Point mutations in a nanobody against a ZPR1-type domain

The target is the zinc finger ZPR1-type domain-containing protein from Methanonatronarchaeia.

Target sequence: MSSEKKGENTVTEEIVVSSREDLFIEVDRPAEGVLKVPELGVEITPGPAESEPLSDIMDLLTRIEGVLTSYVGESKRKKELLQKISQIKSGKKTITVVIEKPQE

Starting nanobody, numbered sequentially like the target: QVQLQESGGGLVQAGGSLRLSCAASGSISSFDALGWYRQAPGKQRELVAVIVSGFLIRADSVKGRFTISRDNAKNTVYLQMDSLRPEDTAVYYCNARNYDDDDNNYWGQGTQVTVSS

Predicted starting complex, target first:
Amino acid sequence: MSSEKKGENTVTEEIVVSSREDLFIEVDRPAEGVLKVPELGVEITPGPAESEPLSDIMDLLTRIEGVLTSYVGESKRKKELLQKISQIKSGKKTITVVIEKPQE
Amino acid sequence: QVQLQESGGGLVQAGGSLRLSCAASGSISSFDALGWYRQAPGKQRELVAVIVSGFLIRADSVKGRFTISRDNAKNTVYLQMDSLRPEDTAVYYCNARNYDDDDNNYWGQGTQVTVSS
């Protein structure tokens, strides 16, 4: 399904993650624009010029887990997100990863 | 030691907007994580939004309505709150964490936001 619309300055790509095999789908951190994981309430912007690259969905989820455990205060939201990530890694929950890039 | 001071809270009608500011007494560019939390009466402190190395994590309830940002030159972190609802009523706290010390976890004293219906 084409998601391109009147967005003359953005292009959107969606990756559906519905099984454990989908965890190996390659994904890169965009140099411009944003990577979103709406189900987790997470957005990843272009970082400093030397930000670590991503390799695949598993790497993305593991990085999000690391941020949650190391830098986010204890809260109901943190516990919910960690549980959702566990469900995704076991194939029990479907999510969509959205990549929005400026048109070039 | 860094001190954080929140401002910009107040009384606003539902559907309105507020912009919270968190001024730091030192450079915020050295902090690994910057965030906003809130605590409603009788409830535990909860995540609103946090940014770490380009990762932004938000509560589901504020998605699309609240935006965290920073101005390193002014050593200030912001929370833009749009489409406010009565359930957003809380004391809002700024938080900053430093890479070099696991105990460097600074909190402001909070600013009250009250949203009337």

Structures and binding outcomes alike are computed from predicted complexes, not measured.

Take the starting nanobody as the baseline. In CDR2, Ile57 packs against the target's Val42 and Leu68, while Arg58 forms a salt bridge with Glu43 and backbone hydrogen bonds to Gly41 and Arg77. What do p.Ile57Phe and p.Arg58Gly do together?

The pair is predicted to diminish binding, so the baseline stays; only a mutant predicted to do better replaces it. Phe57 reaches Gly41, Leu68, Val72 and Leu81, but Gly58 has little contact left and the whole pose shifts. The larger ring may fit poorly here, though the pair cannot say which mutation matters.

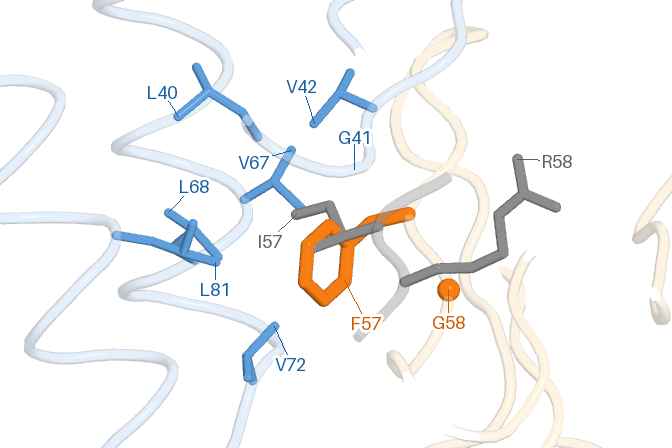
p.Ile57Phe and p.Arg58Gly near target residues Gly41, Val42, Leu68 and Leu81, with old side chains gray, new ones orange and the target blue. Here and below, any dashes link polar atoms that lie close in one sampled model; the text goes by what most predictions agree on, which may be fewer bonds.

Next, Val52 in CDR2 rests on the target's Val67 and Tyr71, and Tyr99 in CDR3 also packs on Tyr71. How does the baseline respond to p.Val52Asp with p.Tyr99Phe?

By the model, this mutant is much less likely to bind, and its complex is too uncertain to read contacts from. A likely contributor is Asp52, which would put a negative charge where a nonpolar side chain met Val67.

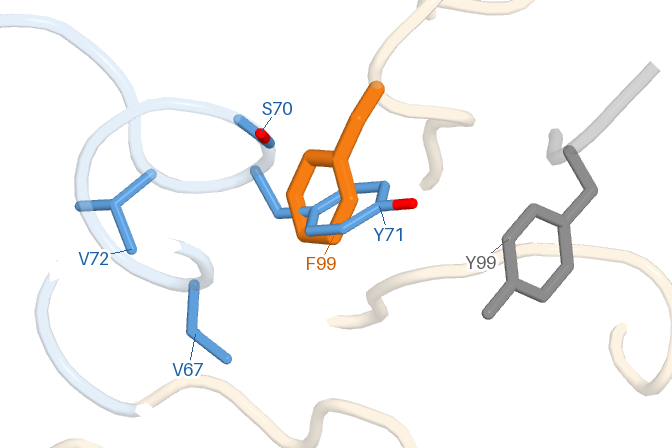
p.Tyr99Phe, laid onto the earlier design's pose, near target residues Val67, Ser70, Tyr71 and Val72.

Can CDR2 take p.Ser53Gly and p.Ile57Leu at once? The backbone of Ser53 hydrogen-bonds to the target's Arg29, and Ile57 covers Val42 and Leu68.

The double mutant is predicted to be damaging, and the baseline is kept. The model does not settle on a reliable placement, so the contacts offer no explanation, and the two mutations cannot be separated here.

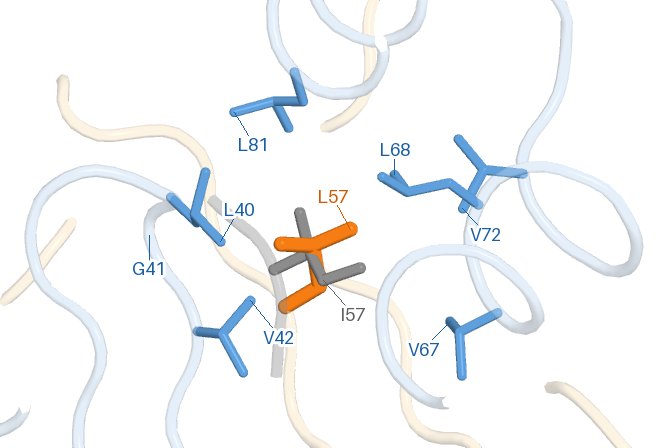
p.Ile57Leu near target residues Gly41, Val42, Val67 and Leu68.

Leu56, in CDR2, pairs backbone to backbone with the target's Glu43 and also lays its side chain on it. Tyr99 still packs on Tyr71. What follows from p.Leu56Thr and p.Tyr99Leu?

Binding is predicted to diminish. Thr56 keeps the backbone pairing but loses the side-chain packing, while Leu99 still meets Tyr71. The smaller, more polar Thr56 may cover Glu43 less well, but Leu99 could share the blame.

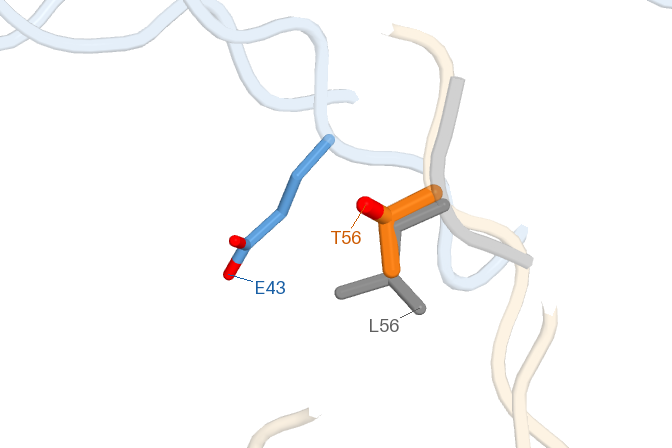
p.Leu56Thr near target residue Glu43.

Phe55 in CDR2 sits among the target's Ile44, Arg63, Ile64 and Val67, whereas nearby Ala59 has only slight contact with Arg77. What if they change through p.Phe55Ser and p.Ala59Gln?

The mutant is predicted to be severely damaging, with no dependable pose to inspect. Serine is small and polar, so it probably cannot replace the nonpolar cover that Phe55 gives; the part played by Gln59 is unknown.

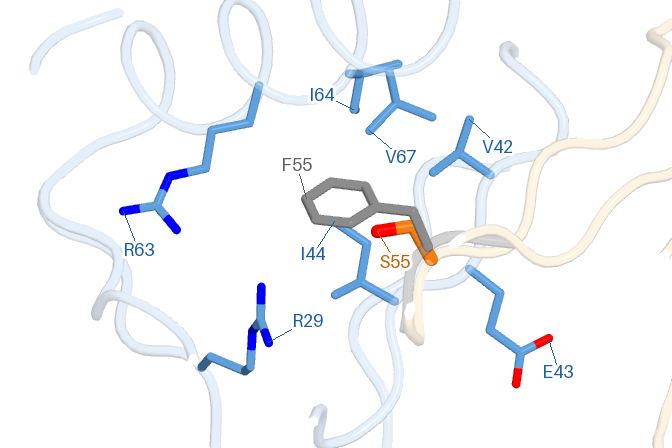
p.Phe55Ser near target residues Ile44, Arg63, Ile64 and Val67.

Consider the same aromatic position with its neighbor: p.Gly54Asp and p.Phe55Tyr. Gly54 bonds to the target's Thr45 through its backbone, and Phe55 has the contacts just described. Does the pair help or hurt?

It is predicted to boost binding by a wide margin, and both mutations enter the baseline. Asp54 gains a salt bridge with Arg29 and packs on Gly47, still pairing with Thr45. Tyr55 stays on Ile44, Ile64 and Val67. Some contacts vanish, including Ile57 with Val42. The new opposite-charge pairing plausibly helps, but the two mutations are not tested apart.

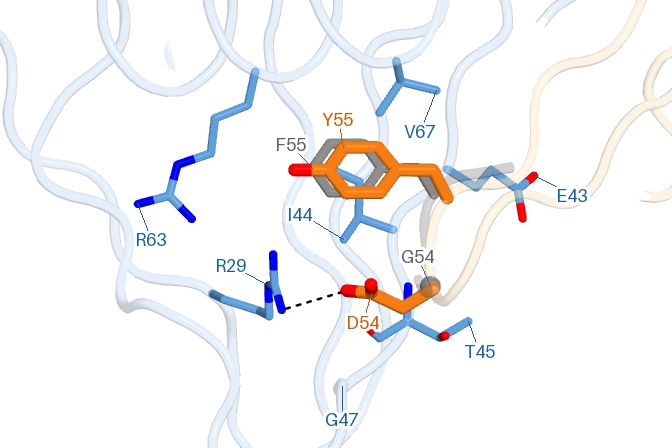
p.Gly54Asp and p.Phe55Tyr near target residues Arg29, Ile44, Thr45, Gly47 and Val67.

How much does the Arg58 side chain matter? In the new baseline it still has its salt bridge with the target's Glu43, beside backbone bonds to Gly41 and Arg77. The mutation p.Arg58Gly, alone, tests this.

It is predicted to be tolerated, about level with the baseline, which remains. Both backbone bonds persist without the salt bridge, and Ile57 picks up Val42 and Val67. The charge pairing therefore seems to add little at this position.

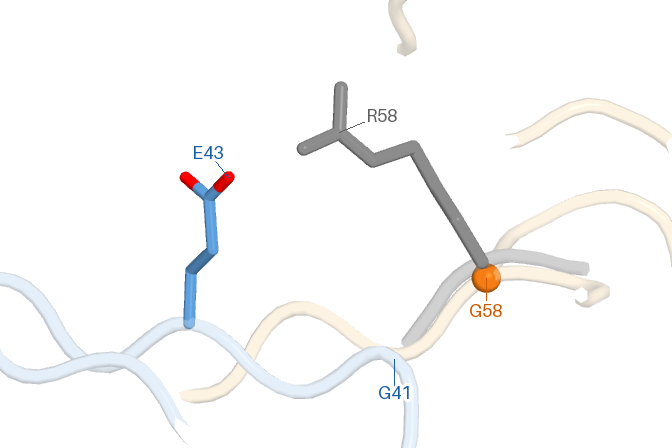
p.Arg58Gly near target residues Gly41 and Glu43.

Asp32 in CDR1 packs on the target's Tyr71, and Leu56 still pairs with and covers Glu43. What is the effect of p.Asp32Tyr plus p.Leu56His?

By the model, the mutant is less likely to bind. Tyr32 remains on Tyr71, and His56 keeps the backbone pairing but packs on Thr45 instead of Glu43. Ile57 even regains Val42. These contacts do not clearly explain the loss.

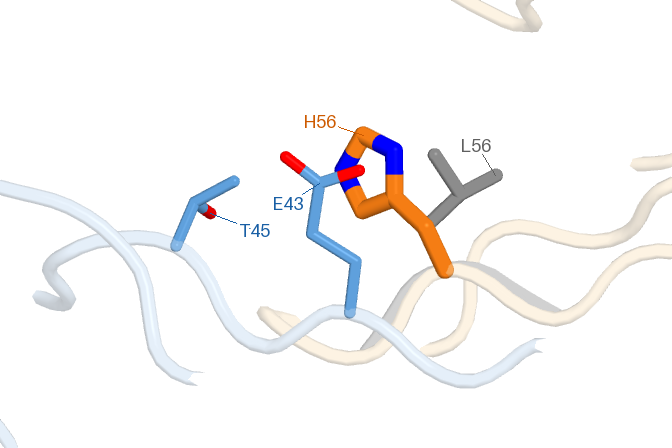
p.Leu56His near target residues Glu43 and Thr45.

Ala33 in CDR1 is another neighbor of the target's Tyr71, and Ile57 now packs on Leu68 alone. Would p.Ala33Phe and p.Ile57Val suit them?

The pair is predicted to be badly damaging, and the modelled complex is unreliable. Phenylalanine is far larger than alanine, so crowding beside Tyr71 is a reasonable suspicion, not a finding, since Val57 changes too.

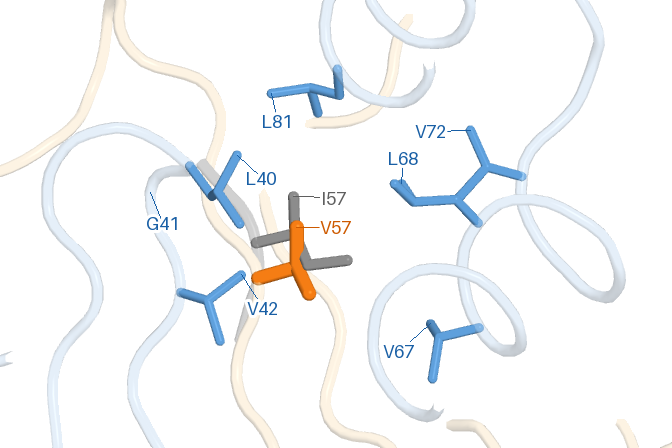
p.Ile57Val near target residues Val42, Val67, Leu68 and Val72.

Now put p.Leu56Tyr beside p.Ile57Leu. The old residues give backbone pairing and packing at the target's Glu43, and packing at Leu68. Where does this leave binding?

A large drop is predicted. Tyr56 holds Glu43 and adds Thr45, but Leu57 exchanges Leu68 for Gly41 and Leu81. Losing the Leu68 contact may hurt, though either mutation could be responsible.

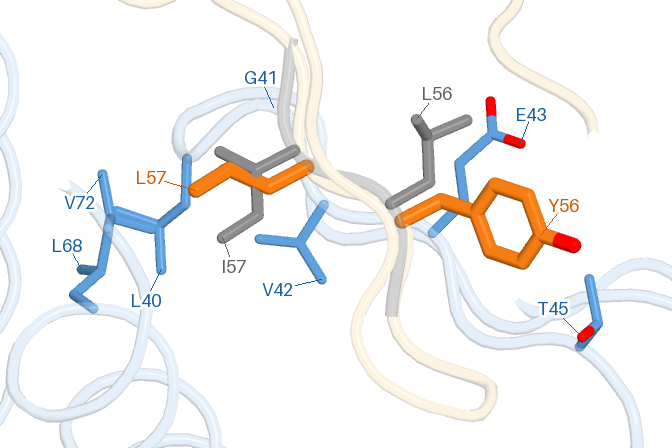
p.Leu56Tyr and p.Ile57Leu near target residues Gly41, Glu43, Thr45 and Leu68.

What does p.Ile57Leu do by itself, when Ile57 packs only on the target's Leu68?

On its own it is predicted to be damaging, though less severely than the previous pair. Leu57 still packs on Leu68, and Leu47 in the framework gains Val72. Size and polarity barely change, so the contacts leave the result unexplained; the position appears sensitive to side-chain shape.

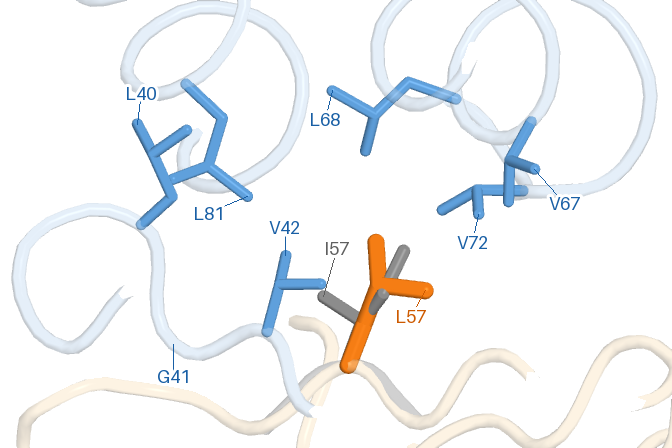
p.Ile57Leu near target residues Gly41, Val67, Leu68 and Val72.

Could large aromatic rings serve better? The mutant carries p.Ile57Trp and p.Tyr99Trp; the old residues pack on the target's Leu68, and on Ser70 and Tyr71, respectively.

Binding is predicted to diminish greatly, with no trustworthy pose. Tryptophan is bulkier than either residue it replaces, so one or both may not fit.

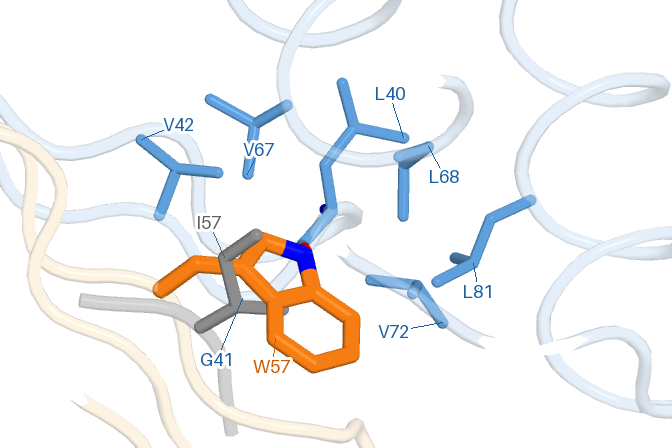
p.Ile57Trp near target residues Gly41, Val42, Leu68 and Leu81.

Val52 touches the target's Val67 and Tyr71. What does one extra carbon do, through p.Val52Ile alone?

This mutant is predicted to be far less likely to bind. Ile52 lists the same two contacts, so they do not account for the drop; tight space for the added bulk is one possibility.

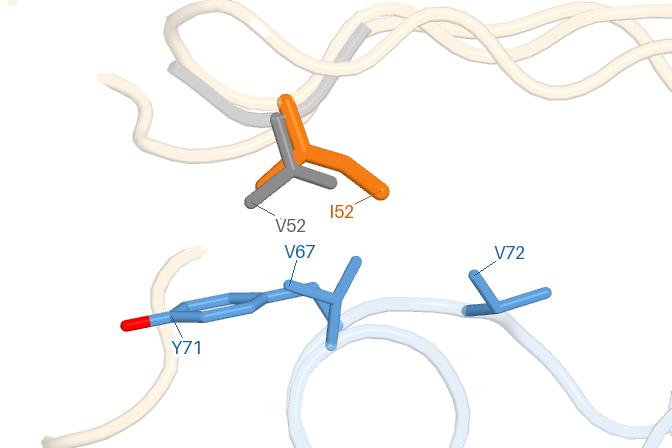
p.Val52Ile near target residues Val67, Tyr71 and Val72.

Return to Tyr99, which packs on the target's Ser70 and Tyr71. Is its aromatic ring needed, or will p.Tyr99Leu do?

The single mutation is predicted to be damaging. Leu99 still packs on both residues, so the contacts do not show why.

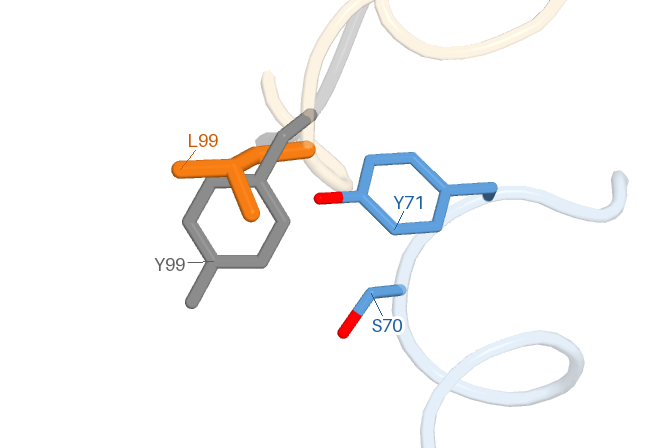
p.Tyr99Leu near target residues Ser70 and Tyr71.

What about a different nonpolar residue there, with a second change in CDR3: p.Arg97Val and p.Tyr99Ile? Arg97 only grazes the target's Tyr71, Val72 and Gly73, while Tyr99 packs on Ser70 and Tyr71.

Together they are predicted to be advantageous, and both join the baseline. Val97 has slight contact with Tyr71, and Ile99 packs on Tyr71 but no longer on Ser70. An uncharged, less polar patch may suit this spot, but the credit belongs to the pair.

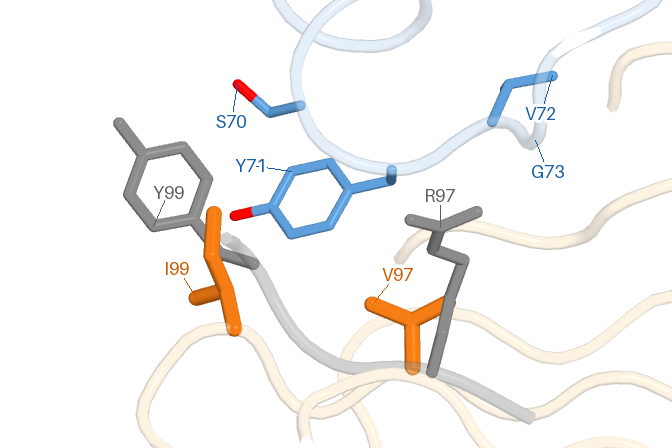
p.Arg97Val and p.Tyr99Ile near target residues Ser70, Tyr71, Val72 and Gly73.

Can the charge at position 54 be reversed? Asp54 forms a salt bridge with the target's Arg29 and backbone bonds to Thr45; Leu56 pairs with and packs on Glu43. The mutations are p.Asp54Arg and p.Leu56Ile.

The pair is predicted to be tolerated, with no real change, so the baseline stays. Arg54 sits near the like-charged Arg29, yet its side chain packs on Ile44, Pro46 and Gly47 and hydrogen-bonds to the backbone of Thr45 and Gly47. Ile56 keeps its pairing and packs on Thr45. The new contacts may offset the lost salt bridge.

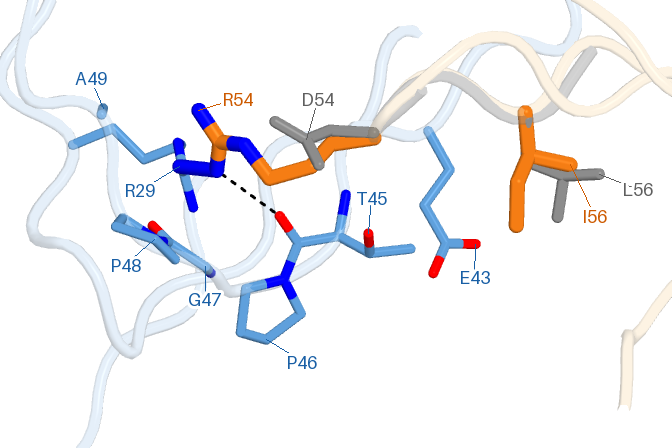
p.Asp54Arg and p.Leu56Ile near target residues Arg29, Glu43, Thr45, Pro46 and Gly47.

If the negative charge is kept but lengthened, with p.Asp54Glu, and the neighboring ring is removed, with p.Tyr55Leu, what happens? Asp54 has the contacts above; Tyr55 packs on the target's Ile44 and Val67.

The mutant is predicted to diminish binding. Glu54 retains the Arg29 salt bridge and adds a hydrogen bond to Ser51, and Leu55 touches Val42, Ile44, Ile64 and Val67. More contacts do not mean a better prediction here; the lost aromatic ring may matter, but the pair leaves that open.

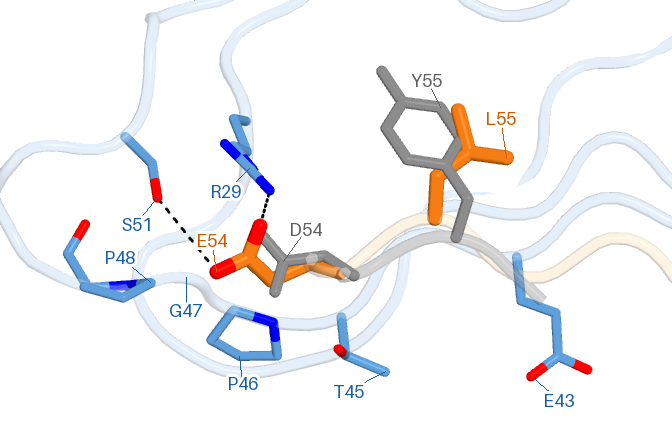
p.Asp54Glu and p.Tyr55Leu near target residues Arg29, Thr45, Gly47, Pro48 and Ser51.

Suppose p.Asp54Gly restores the original glycine while p.Ile99Phe puts a ring in CDR3. Asp54 bridges to the target's Arg29, and Ile99 packs on Tyr71. What is the cost or gain?

The cost is predicted to be large. Gly54 keeps its backbone bonds to Thr45 but loses the salt bridge, and Phe99 still packs on Tyr71. The missing charge pairing is a plausible cause, with Phe99 a possible partner in it.

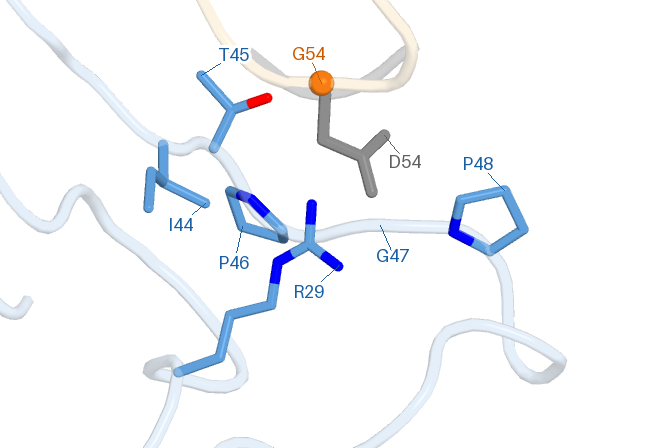
p.Asp54Gly near target residues Arg29, Ile44, Thr45 and Gly47.

Arg58 still forms its salt bridge with the target's Glu43 and pairs with Gly41 through its backbone. What if an uncharged ring takes its place, with p.Arg58Phe?

The mutation is predicted to be advantageous and is carried forward. Phe58 keeps the Gly41 pairing, packs on Glu43 and has a backbone bond to Arg77, although framework residues Tyr37 and Glu46 lose contacts. Since glycine here only matched its baseline, the bulk of the ring may be what helps.

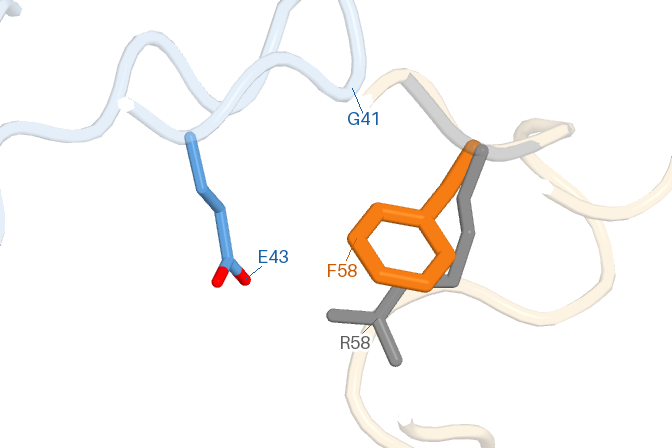
p.Arg58Phe near target residues Gly41 and Glu43.

This mutant is the overall best, predicted to bind far better than the start. It carries p.Gly54Asp, p.Phe55Tyr, p.Arg58Phe, p.Arg97Val and p.Tyr99Ile.

Best design: QVQLQESGGGLVQAGGSLRLSCAASGSISSFDALGWYRQAPGKQRELVAVIVSDYLIFADSVKGRFTISRDNAKNTVYLQMDSLRPEDTAVYYCNAVNIDDDDNNYWGQGTQVTVSS

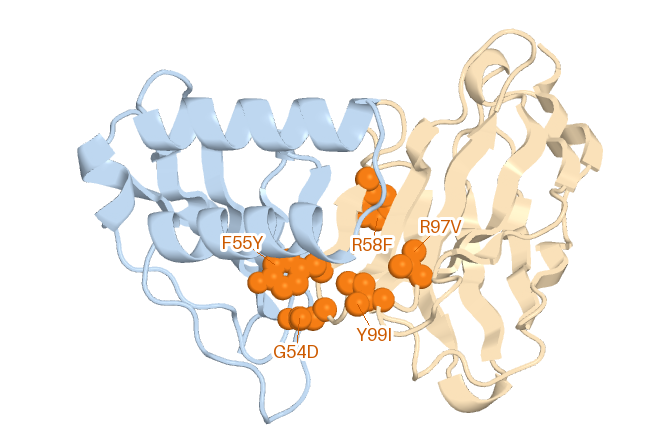
The whole complex, with the target pale blue, the nanobody pale orange and the side chains that differ from the start as orange spheres.

What does this target want from a binder? The predictions favor a CDR2 that pairs its backbone with Gly41, Glu43 and Thr45, through positions 58, 56 and 54. At 54, aspartate suits Arg29; arginine came out even alongside Ile56, while glutamate and a return to glycine appeared only in losing pairs. At 55, an aromatic residue over Ile44, Ile64 and Val67 looks best, since serine and leucine both sat in losing pairs.

Position 52 calls for valine: isoleucine alone is predicted to be much worse, and aspartate fell in a failing pair. Position 57 calls for isoleucine against Leu68: leucine alone is worse, and valine, phenylalanine and tryptophan all came in losing pairs. Leucine is the safe choice at 56, where only isoleucine, beside Arg54, held level. At 58, phenylalanine is favored, and the salt bridge to Glu43 seems dispensable.

Around Tyr71, the predictions favor Ile99 together with Val97, but not Leu99 with Arg97 in place. Small Ala33 is best left alone, as its one larger replacement was in a failing pair. Asp60, never varied, forms salt bridges with Arg77 and Lys84 in the best design and is worth keeping. Above all, avoid charge or extra bulk at 52, and do not judge a mutation by its contacts alone: several losing mutants kept nearly all of theirs.